The target is a transcription factor zinc-finger domain-containing protein from an unclassified Bradyrhizobium, possibly a single domain of it.

Target sequence: MFAEMRGRRNMANLKPISCPLCGAEAQDITVATFDGRTICCGFCGDYDVSGTVFEAGLLDRLDRRRRLDALERAKGSAPSGKRPMITSHDL

Starting nanobody, numbered sequentially like the target: QVQLVESGGGLVQAGGSLRLSCTASGYIVGLLAMAWYRQAPGKERELVAAISTKGSTLYADSVKGRFTISRDNTKNTVSLQMDSLKPEDTAVYYCNARLLRIELGRTEDFWGQGTQVTVSS

A model of the two together, with the target as the first chain:
Amino acid sequence: MFAEMRGRRNMANLKPISCPLCGAEAQDITVATFDGRTICCGFCGDYDVSGTVFEAGLLDRLDRRRRLDALERAKGSAPSGKRPMITSHDL
Amino acid sequence: QVQLVESGGGLVQAGGSLRLSCTASGYIVGLLAMAWYRQAPGKERELVAAISTKGSTLYADSVKGRFTISRDNTKNTVSLQMDSLKPEDTAVYYCNARLLRIELGRTEDFWGQGTQVTVSS
Repeated sequence: MFAEMRGRRNMANLKPISCPLCGAEAQDITVATFDGRTICCGFCGDYDVSGTVFEAGLLDRLDRRRRLDALERAKGSAPSGKRPMITSHDL
Repeated sequence: QVQLVESGGGLVQAGGSLRLSCTASGYIVGLLAMAWYRQAPGKERELVAAISTKGSTLYADSVKGRFTISRDNTKNTVSLQMDSLKPEDTAVYYCNARLLRIELGRTEDFWGQGTQVTVSS
């Protein structure tokens, strides 16, 4: 008899977020066990932010240029083939 | 509305210890990102320590190894244990809480009134 609630579970896989770095529409693709956020942004690429940096609002307290500089520093530290992860050391 | 009350500040000699406490009301502290900031006269407010809702911690380089942030959900408090205090730790210490409702696009930022810590040489 049908199809009443399965659409809601599909919508749970789409977690829109404003990109913490550039403000554009992005997706929150964080797996449940990660203490942090994993962001998929069409402009900034895919990246991680540690839970303490994200939750304490440390990126919110920076201007856009400093946010993007932090991503570039995180890219410099990232192992080959791995997403960069912004931590407090990159700020 | 979240309200934060700091306690435990005071005067201590260099090398001594203090324990600051921040009690939250209005929300469960385990749902808040909690942090301690400090501000010395003539200086900008700076982050000292933070604890995520999942329990990860972060410290300013100047306090690593000497300060410990912790959360007690049963008392709805966050604490800062400060050991090996130095005169440069003298500041007003502020408790900060962030309420993160990312799914609703809302983030709220709350501050306590501050508690004075004075470290004499």

Nothing here is measured in the laboratory: all structures and effects on binding are computational predictions.

## Mutant 1

With asparagine in place of Ala33 and glutamate in place of Asn96, the nanobody is expected to be a weaker binder than the starting design, our first reference. Ala33 in CDR1 rests against target Glu55, while Asn96 in CDR3 only grazes target Arg61. Glutamate might pair with that arginine, but the mutant has no reliable pose. Asparagine may crowd the space beside target Glu55.

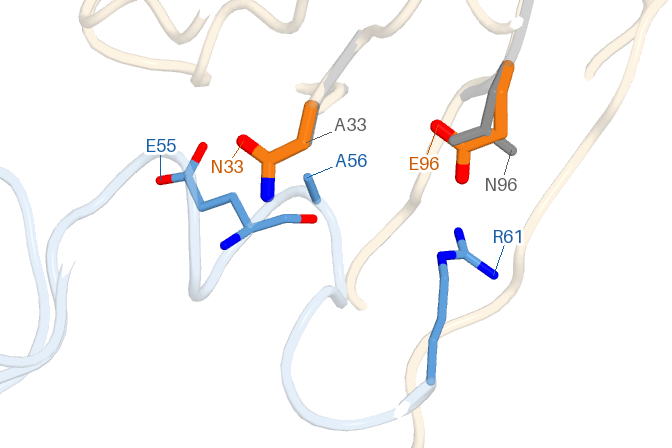
Asn33 and Glu96 laid onto the reference pose near target Glu55, Ala56 and Arg61, with old side chains gray, new ones orange and target residues blue. Here and below, any dashes link polar atoms that lie close in one sampled model; a bond that most other predictions lack is treated as absent in the text.

## Mutant 2

Valine in place of Ala33, with leucine in place of Ile102, is inferior by the score. In the reference, Ile102 of CDR3 lies against target Ile17 and Phe54. Both mutations preserve hydrophobic character, yet no dependable pose emerges. Shape may matter, since valine adds bulk and leucine moves a branch point.

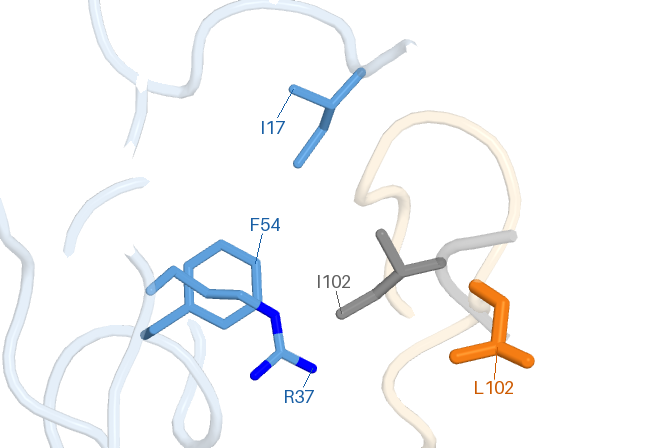
Leu102 laid onto the reference pose near target Ile17, Arg37 and Phe54.

## Mutant 3

Glutamine in place of Arg98 and methionine in place of Ile102 give what is expected to be a weaker binder. Arg98 in CDR3 forms a salt bridge with target Asp60, hydrogen-bonds to the backbone of target Glu55 and lies across target Ala56 and Gly57. Neutral glutamine cannot make the salt bridge, a plausible cost, though the pose is uncertain and methionine may contribute.

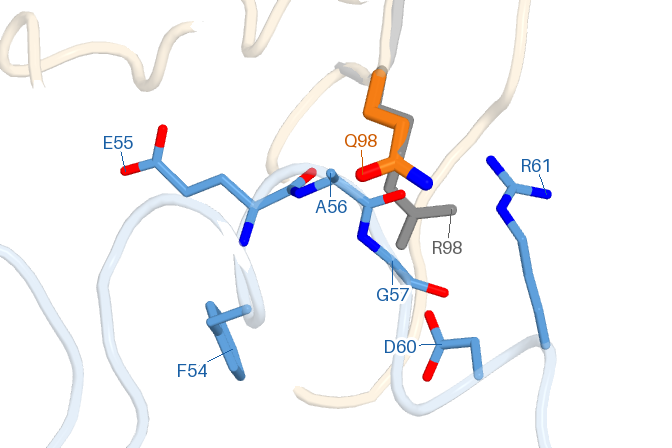
Gln98 laid onto the reference pose near target Glu55, Asp60 and Arg61.

## Mutant 4

The mutant with valine in place of Ala33 and glycine in place of Ala50 is inferior by the score. Ala50 in CDR2 just brushes target Thr52 and Ala56; glycine removes its methyl group and can loosen the backbone. The binding position is unresolved. Every enlargement of Ala33 so far has fared poorly, which suggests limited room, but each has a companion mutation.

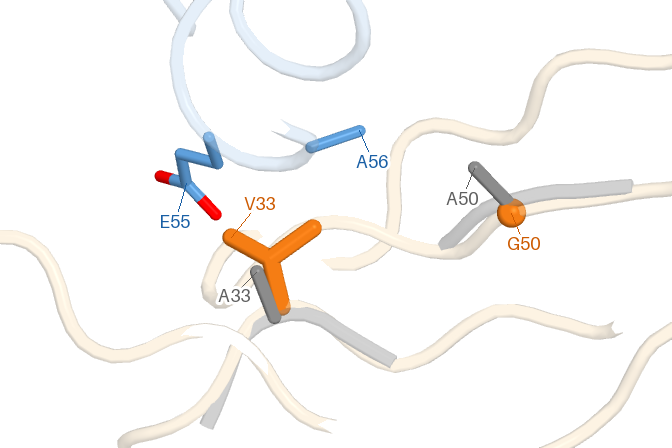
Val33 and Gly50 laid onto the reference pose near target Glu55 and Ala56.

## Mutant 5

Asparagine in place of Thr53, together with arginine in place of Leu100, is expected to make a weaker binder. Thr53 in CDR2 hydrogen-bonds to target Glu55 through both backbone and side chain, and Leu100 in CDR3 leans on the same glutamate. Arginine offers a complementary charge, but no convincing pose results. The pair may disturb a closely fitted arrangement.

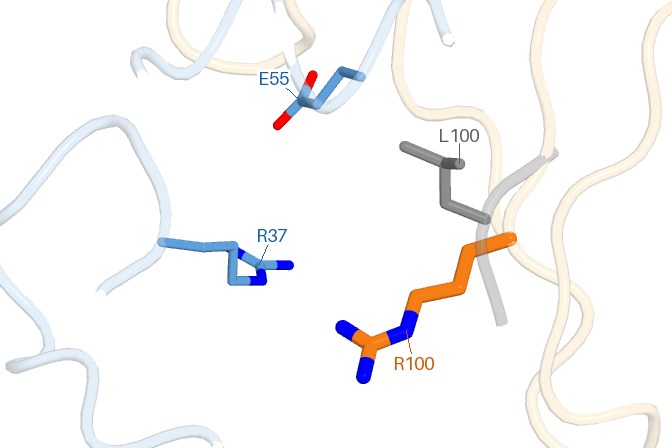
Arg100 laid onto the reference pose near target Arg37 and Glu55.

## Mutant 6

Glycine in place of Ala50 and arginine in place of Leu58 leave the design inferior by the score. The binder's Leu58, in CDR2, sits against target Thr52 and Ser88. Arginine would bring a charge to this uncharged contact, which may be costly, although without a trustworthy pose this remains conjecture.

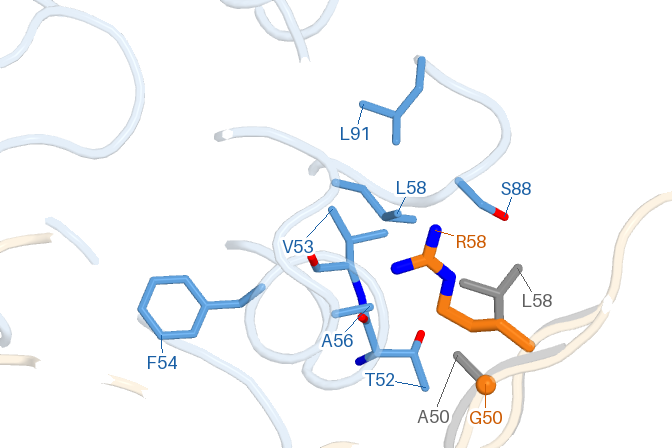
Arg58 and Gly50 laid onto the reference pose near target Thr52, Ala56 and Ser88.

## Mutant 7

With lysine in place of both Thr53 and Arg98, we expect a weaker binder. The old residues both hydrogen-bond to target Glu55, and the mutant cannot be placed with confidence. Lysine keeps the charge at 98 but lacks arginine's flat guanidinium group, which can engage several acceptors at once. Charge alone may be insufficient, or the trouble may lie at 53.

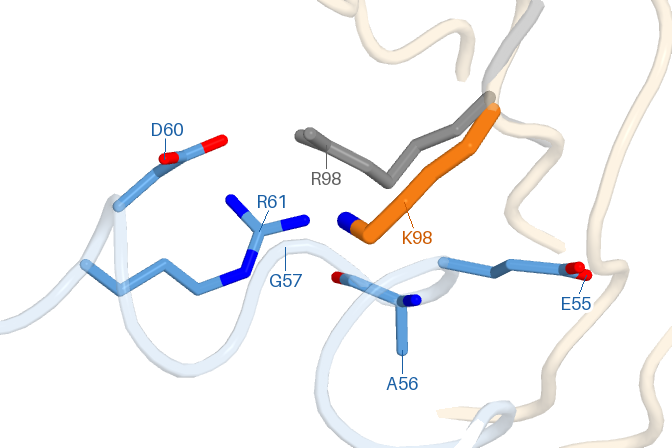
Lys98 laid onto the reference pose near target Glu55, Asp60 and Arg61.

## Mutant 8

Asparagine in place of Ser56, with serine in place of Asn96, is inferior by the score. Ser56 in CDR2 hydrogen-bonds to Asp35 in a target loop, whereas Asn96 is marginal to the interface. Asparagine can also donate a hydrogen bond, but its longer reach may not suit. No reliable pose is available to check, and the starting design remains the reference.

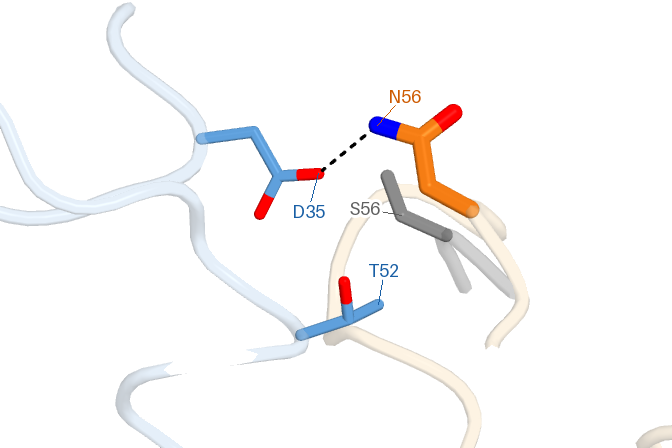
The mutation of Ser56 to asparagine, with target Asp35 and Thr52.

## Mutant 9

Serine in place of Thr53 and tryptophan in place of Leu58 produce what is expected to be a much stronger binder. Ser53 keeps both hydrogen bonds to target Glu55 while giving up threonine's packing. Trp58 presents its broad ring to target Thr52, without the old contact to target Ser88.

The surrounding contacts shift too. In CDR1, Leu32 now meets target Glu55, and Ala33 gains a backbone hydrogen bond to that glutamate and touches target Ala56. Meanwhile, the binder's Leu47, Leu100 and Ile102 release target Leu58, Glu55 and Phe54, respectively. The pair may let CDR1 settle closer to the target helix, though neither mutation can be credited alone. Both are carried into the new reference.

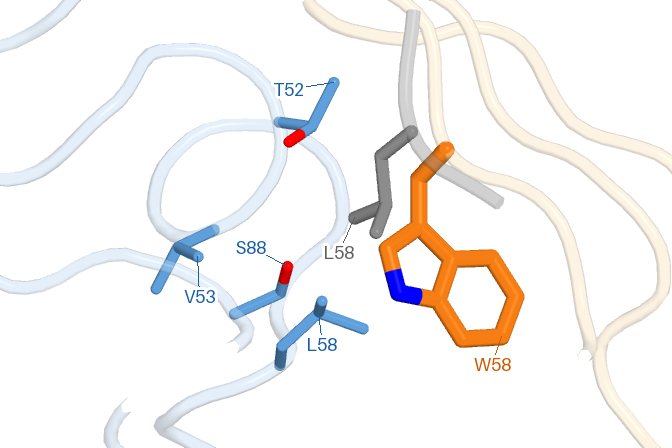
The mutation of Leu58 to tryptophan, with target Thr52, Val53, Leu58 and Ser88.

## Mutant 10

Tyrosine in place of Ser53 and phenylalanine in place of Trp58 make the design inferior by the score. The nanobody adopts a different pose, with Tyr53 skimming target Glu25 and Gln27, and Phe58 against target Phe43 and Arg64. The hydrogen bonds from position 53 to target Glu55 are gone, perhaps because a ring with a distant hydroxyl cannot stand in for serine.

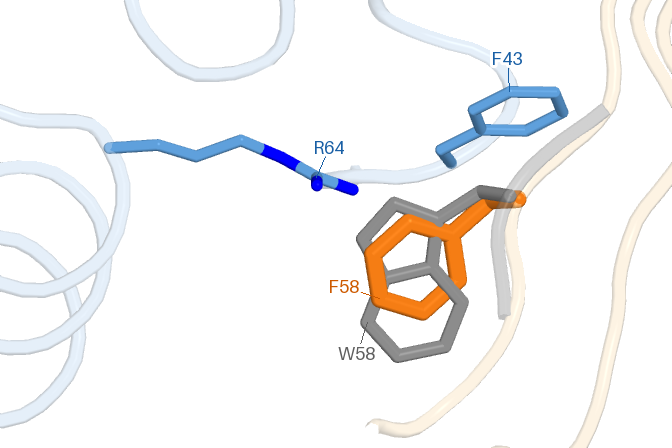
The mutation of Trp58 to phenylalanine near target Phe43 and Arg64, with the old binder laid onto the new pose.

## Mutant 11

A weaker binder is expected from arginine in place of Ser53 and isoleucine in place of Thr107. Arg53 retains the backbone hydrogen bond and forms a salt bridge with target Glu55, but it also approaches the like-charged target Arg37. Ile107 in CDR3 loses threonine's faint contact with target Asp60, and Arg98 slips off target Gly57. Repulsion may offset the salt bridge, so always inspect an acidic residue's neighbors.

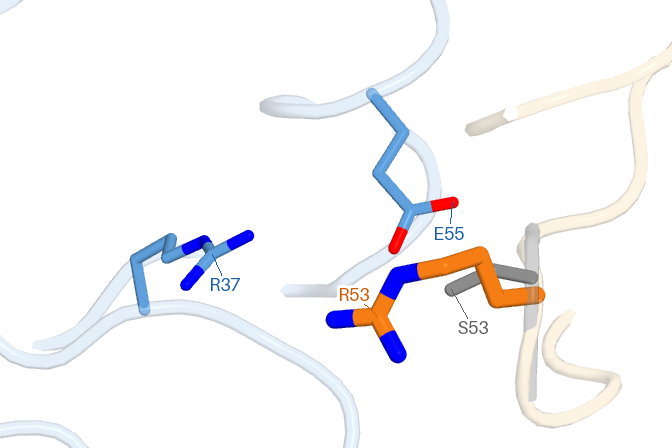
The mutation of Ser53 to arginine, with target Arg37 and Glu55.

## Mutant 12

Aspartate in place of Ala50, with glutamine in place of Ser52, is far inferior by the score. Ser52 in CDR2 hydrogen-bonds to target Asp35 and fits against target Gly51 and Thr52. Glutamine may be too long here, and aspartate could bury an unpaired charge. The model finds no credible pose to distinguish these possibilities.

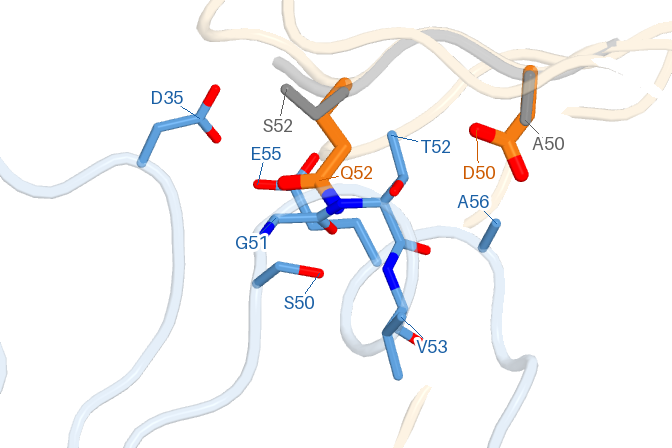
Gln52 and Asp50 laid onto the reference pose near target Asp35, Gly51, Thr52 and Ala56.

## Mutant 13

With threonine in place of Ser52 and arginine in place of Leu104, the nanobody is expected to be a stronger binder. Its Thr52 gives up the hydrogen bond to target Asp35, keeps the contacts with target Gly51 and Thr52, and adds packing against target Glu55. Position 104 in CDR3 has no lasting target contact before or after. Threonine's extra methyl group is the visible candidate for the gain, but arginine could act indirectly. This mutant becomes the reference.

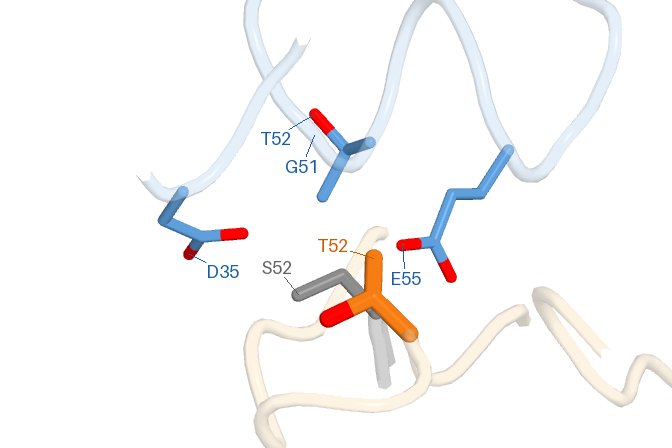
The mutation of Ser52 to threonine, with target Asp35, Gly51, Thr52 and Glu55.

## Mutant 14

Valine in place of Ser53 and tyrosine in place of Gly105 are expected to give a much weaker binder. Valine has no hydroxyl to offer target Glu55. Gly105 in CDR3 makes a backbone-to-backbone hydrogen bond with Ser18 in a target strand, which a large ring might disturb. The pose is too uncertain to tell which matters more.

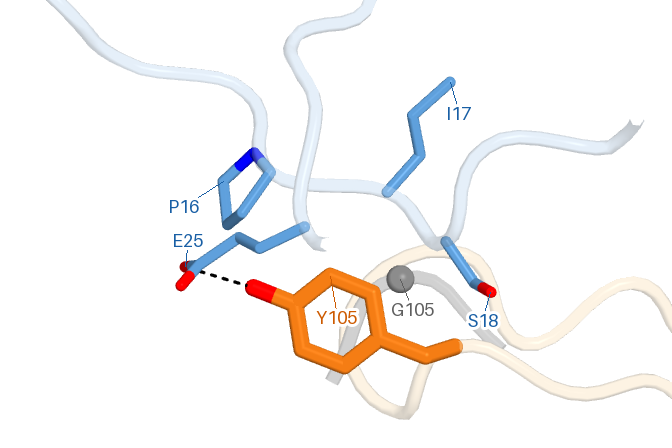
The mutation of Gly105 to tyrosine, with target Pro16, Ile17, Ser18 and Glu25.

## Mutant 15

The combination of arginine in place of Ser53 and serine in place of Arg98 is far inferior by the score and has no dependable pose. Serine is uncharged and probably too short to span target Glu55 and Asp60. Arg53 also appears in mutant 11, which keeps Arg98 and suffers less. That suggests Arg98 is an anchor, although the mutants differ elsewhere too.

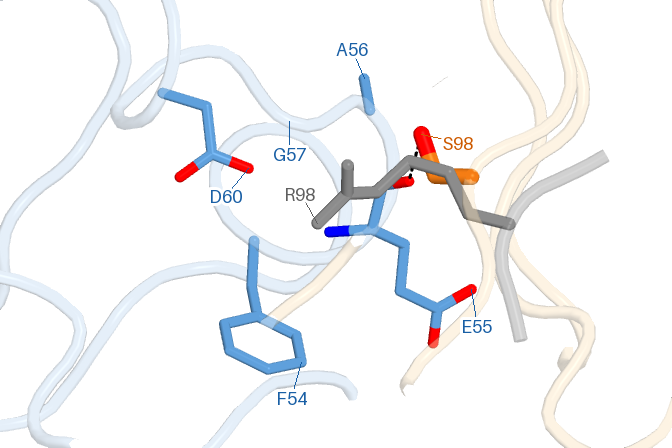
The mutation of Arg98 to serine, with target Phe54, Glu55, Ala56, Gly57 and Asp60.

## Mutant 16

Proline in place of Ile102, with isoleucine in place of Gly105, is superior by the score. Ile105 preserves the backbone hydrogen bond with target Ser18 and adds packing along target Pro16, Ile17 and Ser18. Branched isoleucine suits extended backbones and this partly hydrophobic strand. Ile102 by now only grazes target Pro16, and proline makes no steady contact, though it may stiffen the loop.

The gain comes despite the binder's Thr52 leaving target Gly51 and its Lys54 losing a hydrogen bond to the backbone of target Ala32. Both mutations join the reference.

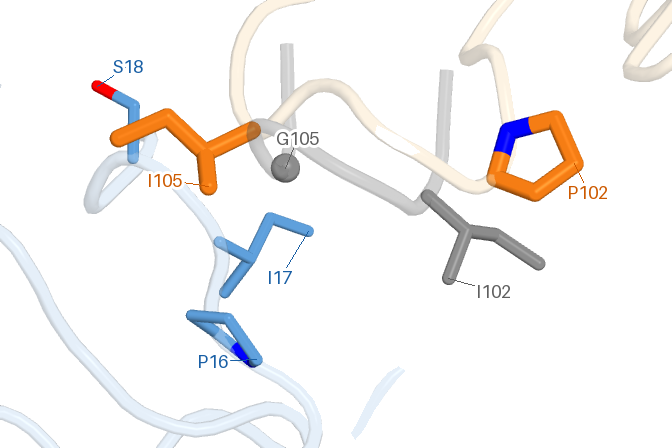
The mutations to Ile105 and Pro102, with target Pro16, Ile17 and Ser18.

## Mutant 17

Alanine in place of Thr52 and aspartate in place of Ile105 are expected to make a weaker binder. Ala52 touches target Gly51 and Thr52 but no longer Glu55. Asp105 loses the backbone hydrogen bond and only brushes target Pro16 and Ser18, while Arg98 leaves target Gly57. Lys54 and Ser56 gain hydrogen bonds to target Ala32 and Asp35, respectively, but these apparently cannot repay the losses.

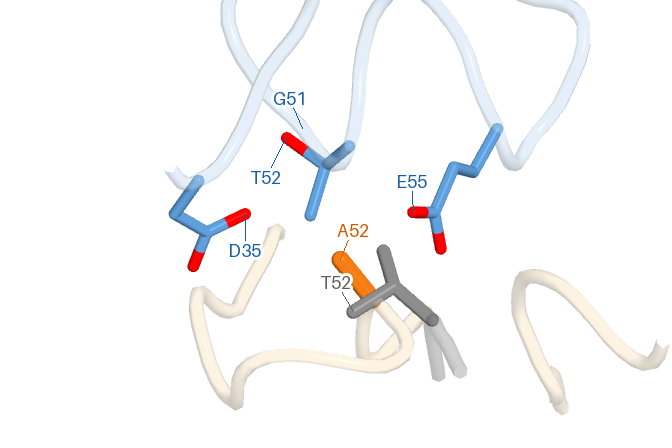
The mutation of Thr52 to alanine, with target Asp35, Gly51, Thr52 and Glu55.

## Mutant 18

With serine in place of both Leu32 and Thr52, the design is far inferior by the score. Ser32 still touches target Glu55, though with a smaller side chain. Ser52 recovers its hydrogen bond to target Asp35 and its contact with target Gly51, but lets go of target Glu55.

Lys54 shifts its hydrogen bond from the backbone of target Phe34 to that of Ala32 and now leans on Phe34, and Ser56 adds a backbone bond to target Asp35. Arg98 and Ile105 lose contact with target Gly57 and Pro16, respectively. Nonpolar packing around target Glu55 may be worth more than these extra hydrogen bonds.

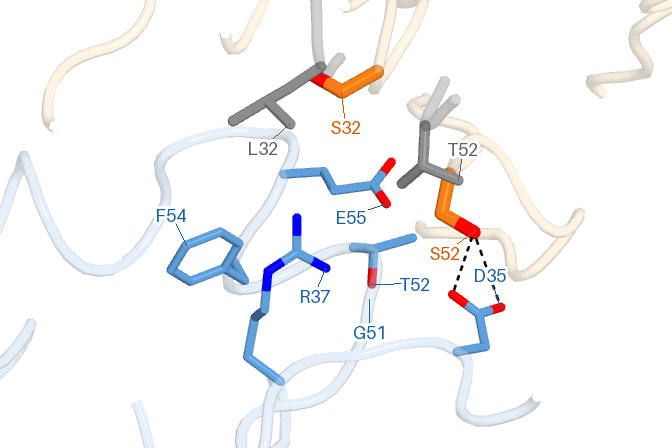
The mutations to Ser52 and Ser32, with target Asp35, Arg37, Gly51, Thr52 and Glu55.

## Mutant 19

Arginine in place of Leu32 and histidine in place of Ser53 yield what is expected to be a much weaker binder. His53 keeps both hydrogen bonds to target Glu55. Arg32 lies against that glutamate but comes close to target Arg37. Leu100 gains contact with target Phe54, while Ala33, Lys54 and Trp58 lose their links to target Ala56, Phe34 and Thr52, respectively. Charge repulsion and added bulk may together unseat CDR1 and CDR2.

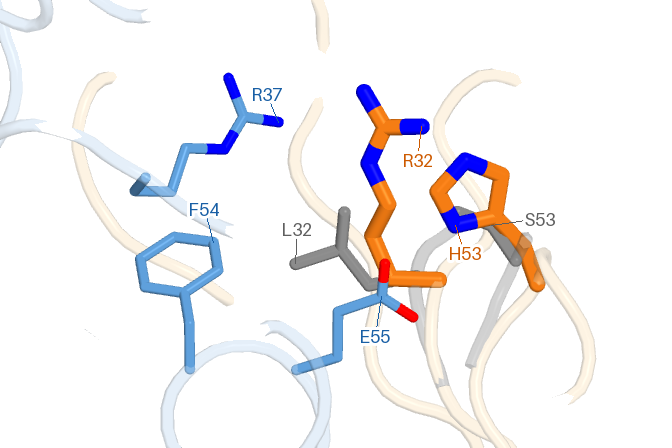
The mutations to Arg32 and His53, with target Arg37, Phe54 and Glu55.

## What the predictions favor

The best design is mutant 16, which carries Thr52, Ser53, Trp58, Pro102, Arg104 and Ile105. It has a confidently modelled interface and is expected to be a much stronger binder than the starting nanobody.

Final sequence: QVQLVESGGGLVQAGGSLRLSCTASGYIVGLLAMAWYRQAPGKERELVAAITSKGSTWYADSVKGRFTISRDNTKNTVSLQMDSLKPEDTAVYYCNARLLRPERIRTEDFWGQGTQVTVSS

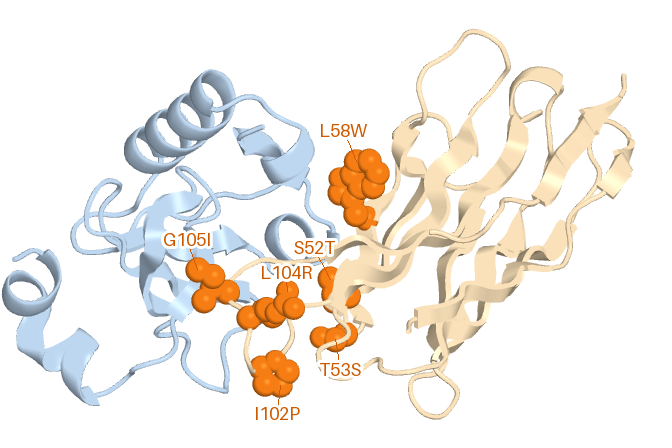
The final complex, with the target pale blue, the binder pale orange and side chains that differ from the start as orange spheres.

The interface centers on target Glu55. Around it, the predictions favor hydrophobic leucine at binder position 32, small alanine at 33, threonine at 52 for packing and serine at 53 for compact hydrogen bonding. Arginine at 98 links the backbone of that glutamate to target Asp60, and tryptophan at 58 covers target Thr52 and Leu58.

On the flanks, the binder's Lys54 and Ser56 supply hydrogen bonds to the target loop at Phe34 and Asp35. The target strand from Pro16 to Ser18 appears to want a branched hydrophobic residue at 105 that preserves backbone pairing, supported by the binder's Leu100 against target Ile17 and Arg106 bonding to target Ser18.

The predictions argue against positive charge near target Arg37, larger side chains at 33 or 53, replacing Arg98, aspartate or tyrosine at 105, and trading packing for additional hydrogen bonds. Because every mutant changes two positions, these preferences remain inferences from pairs.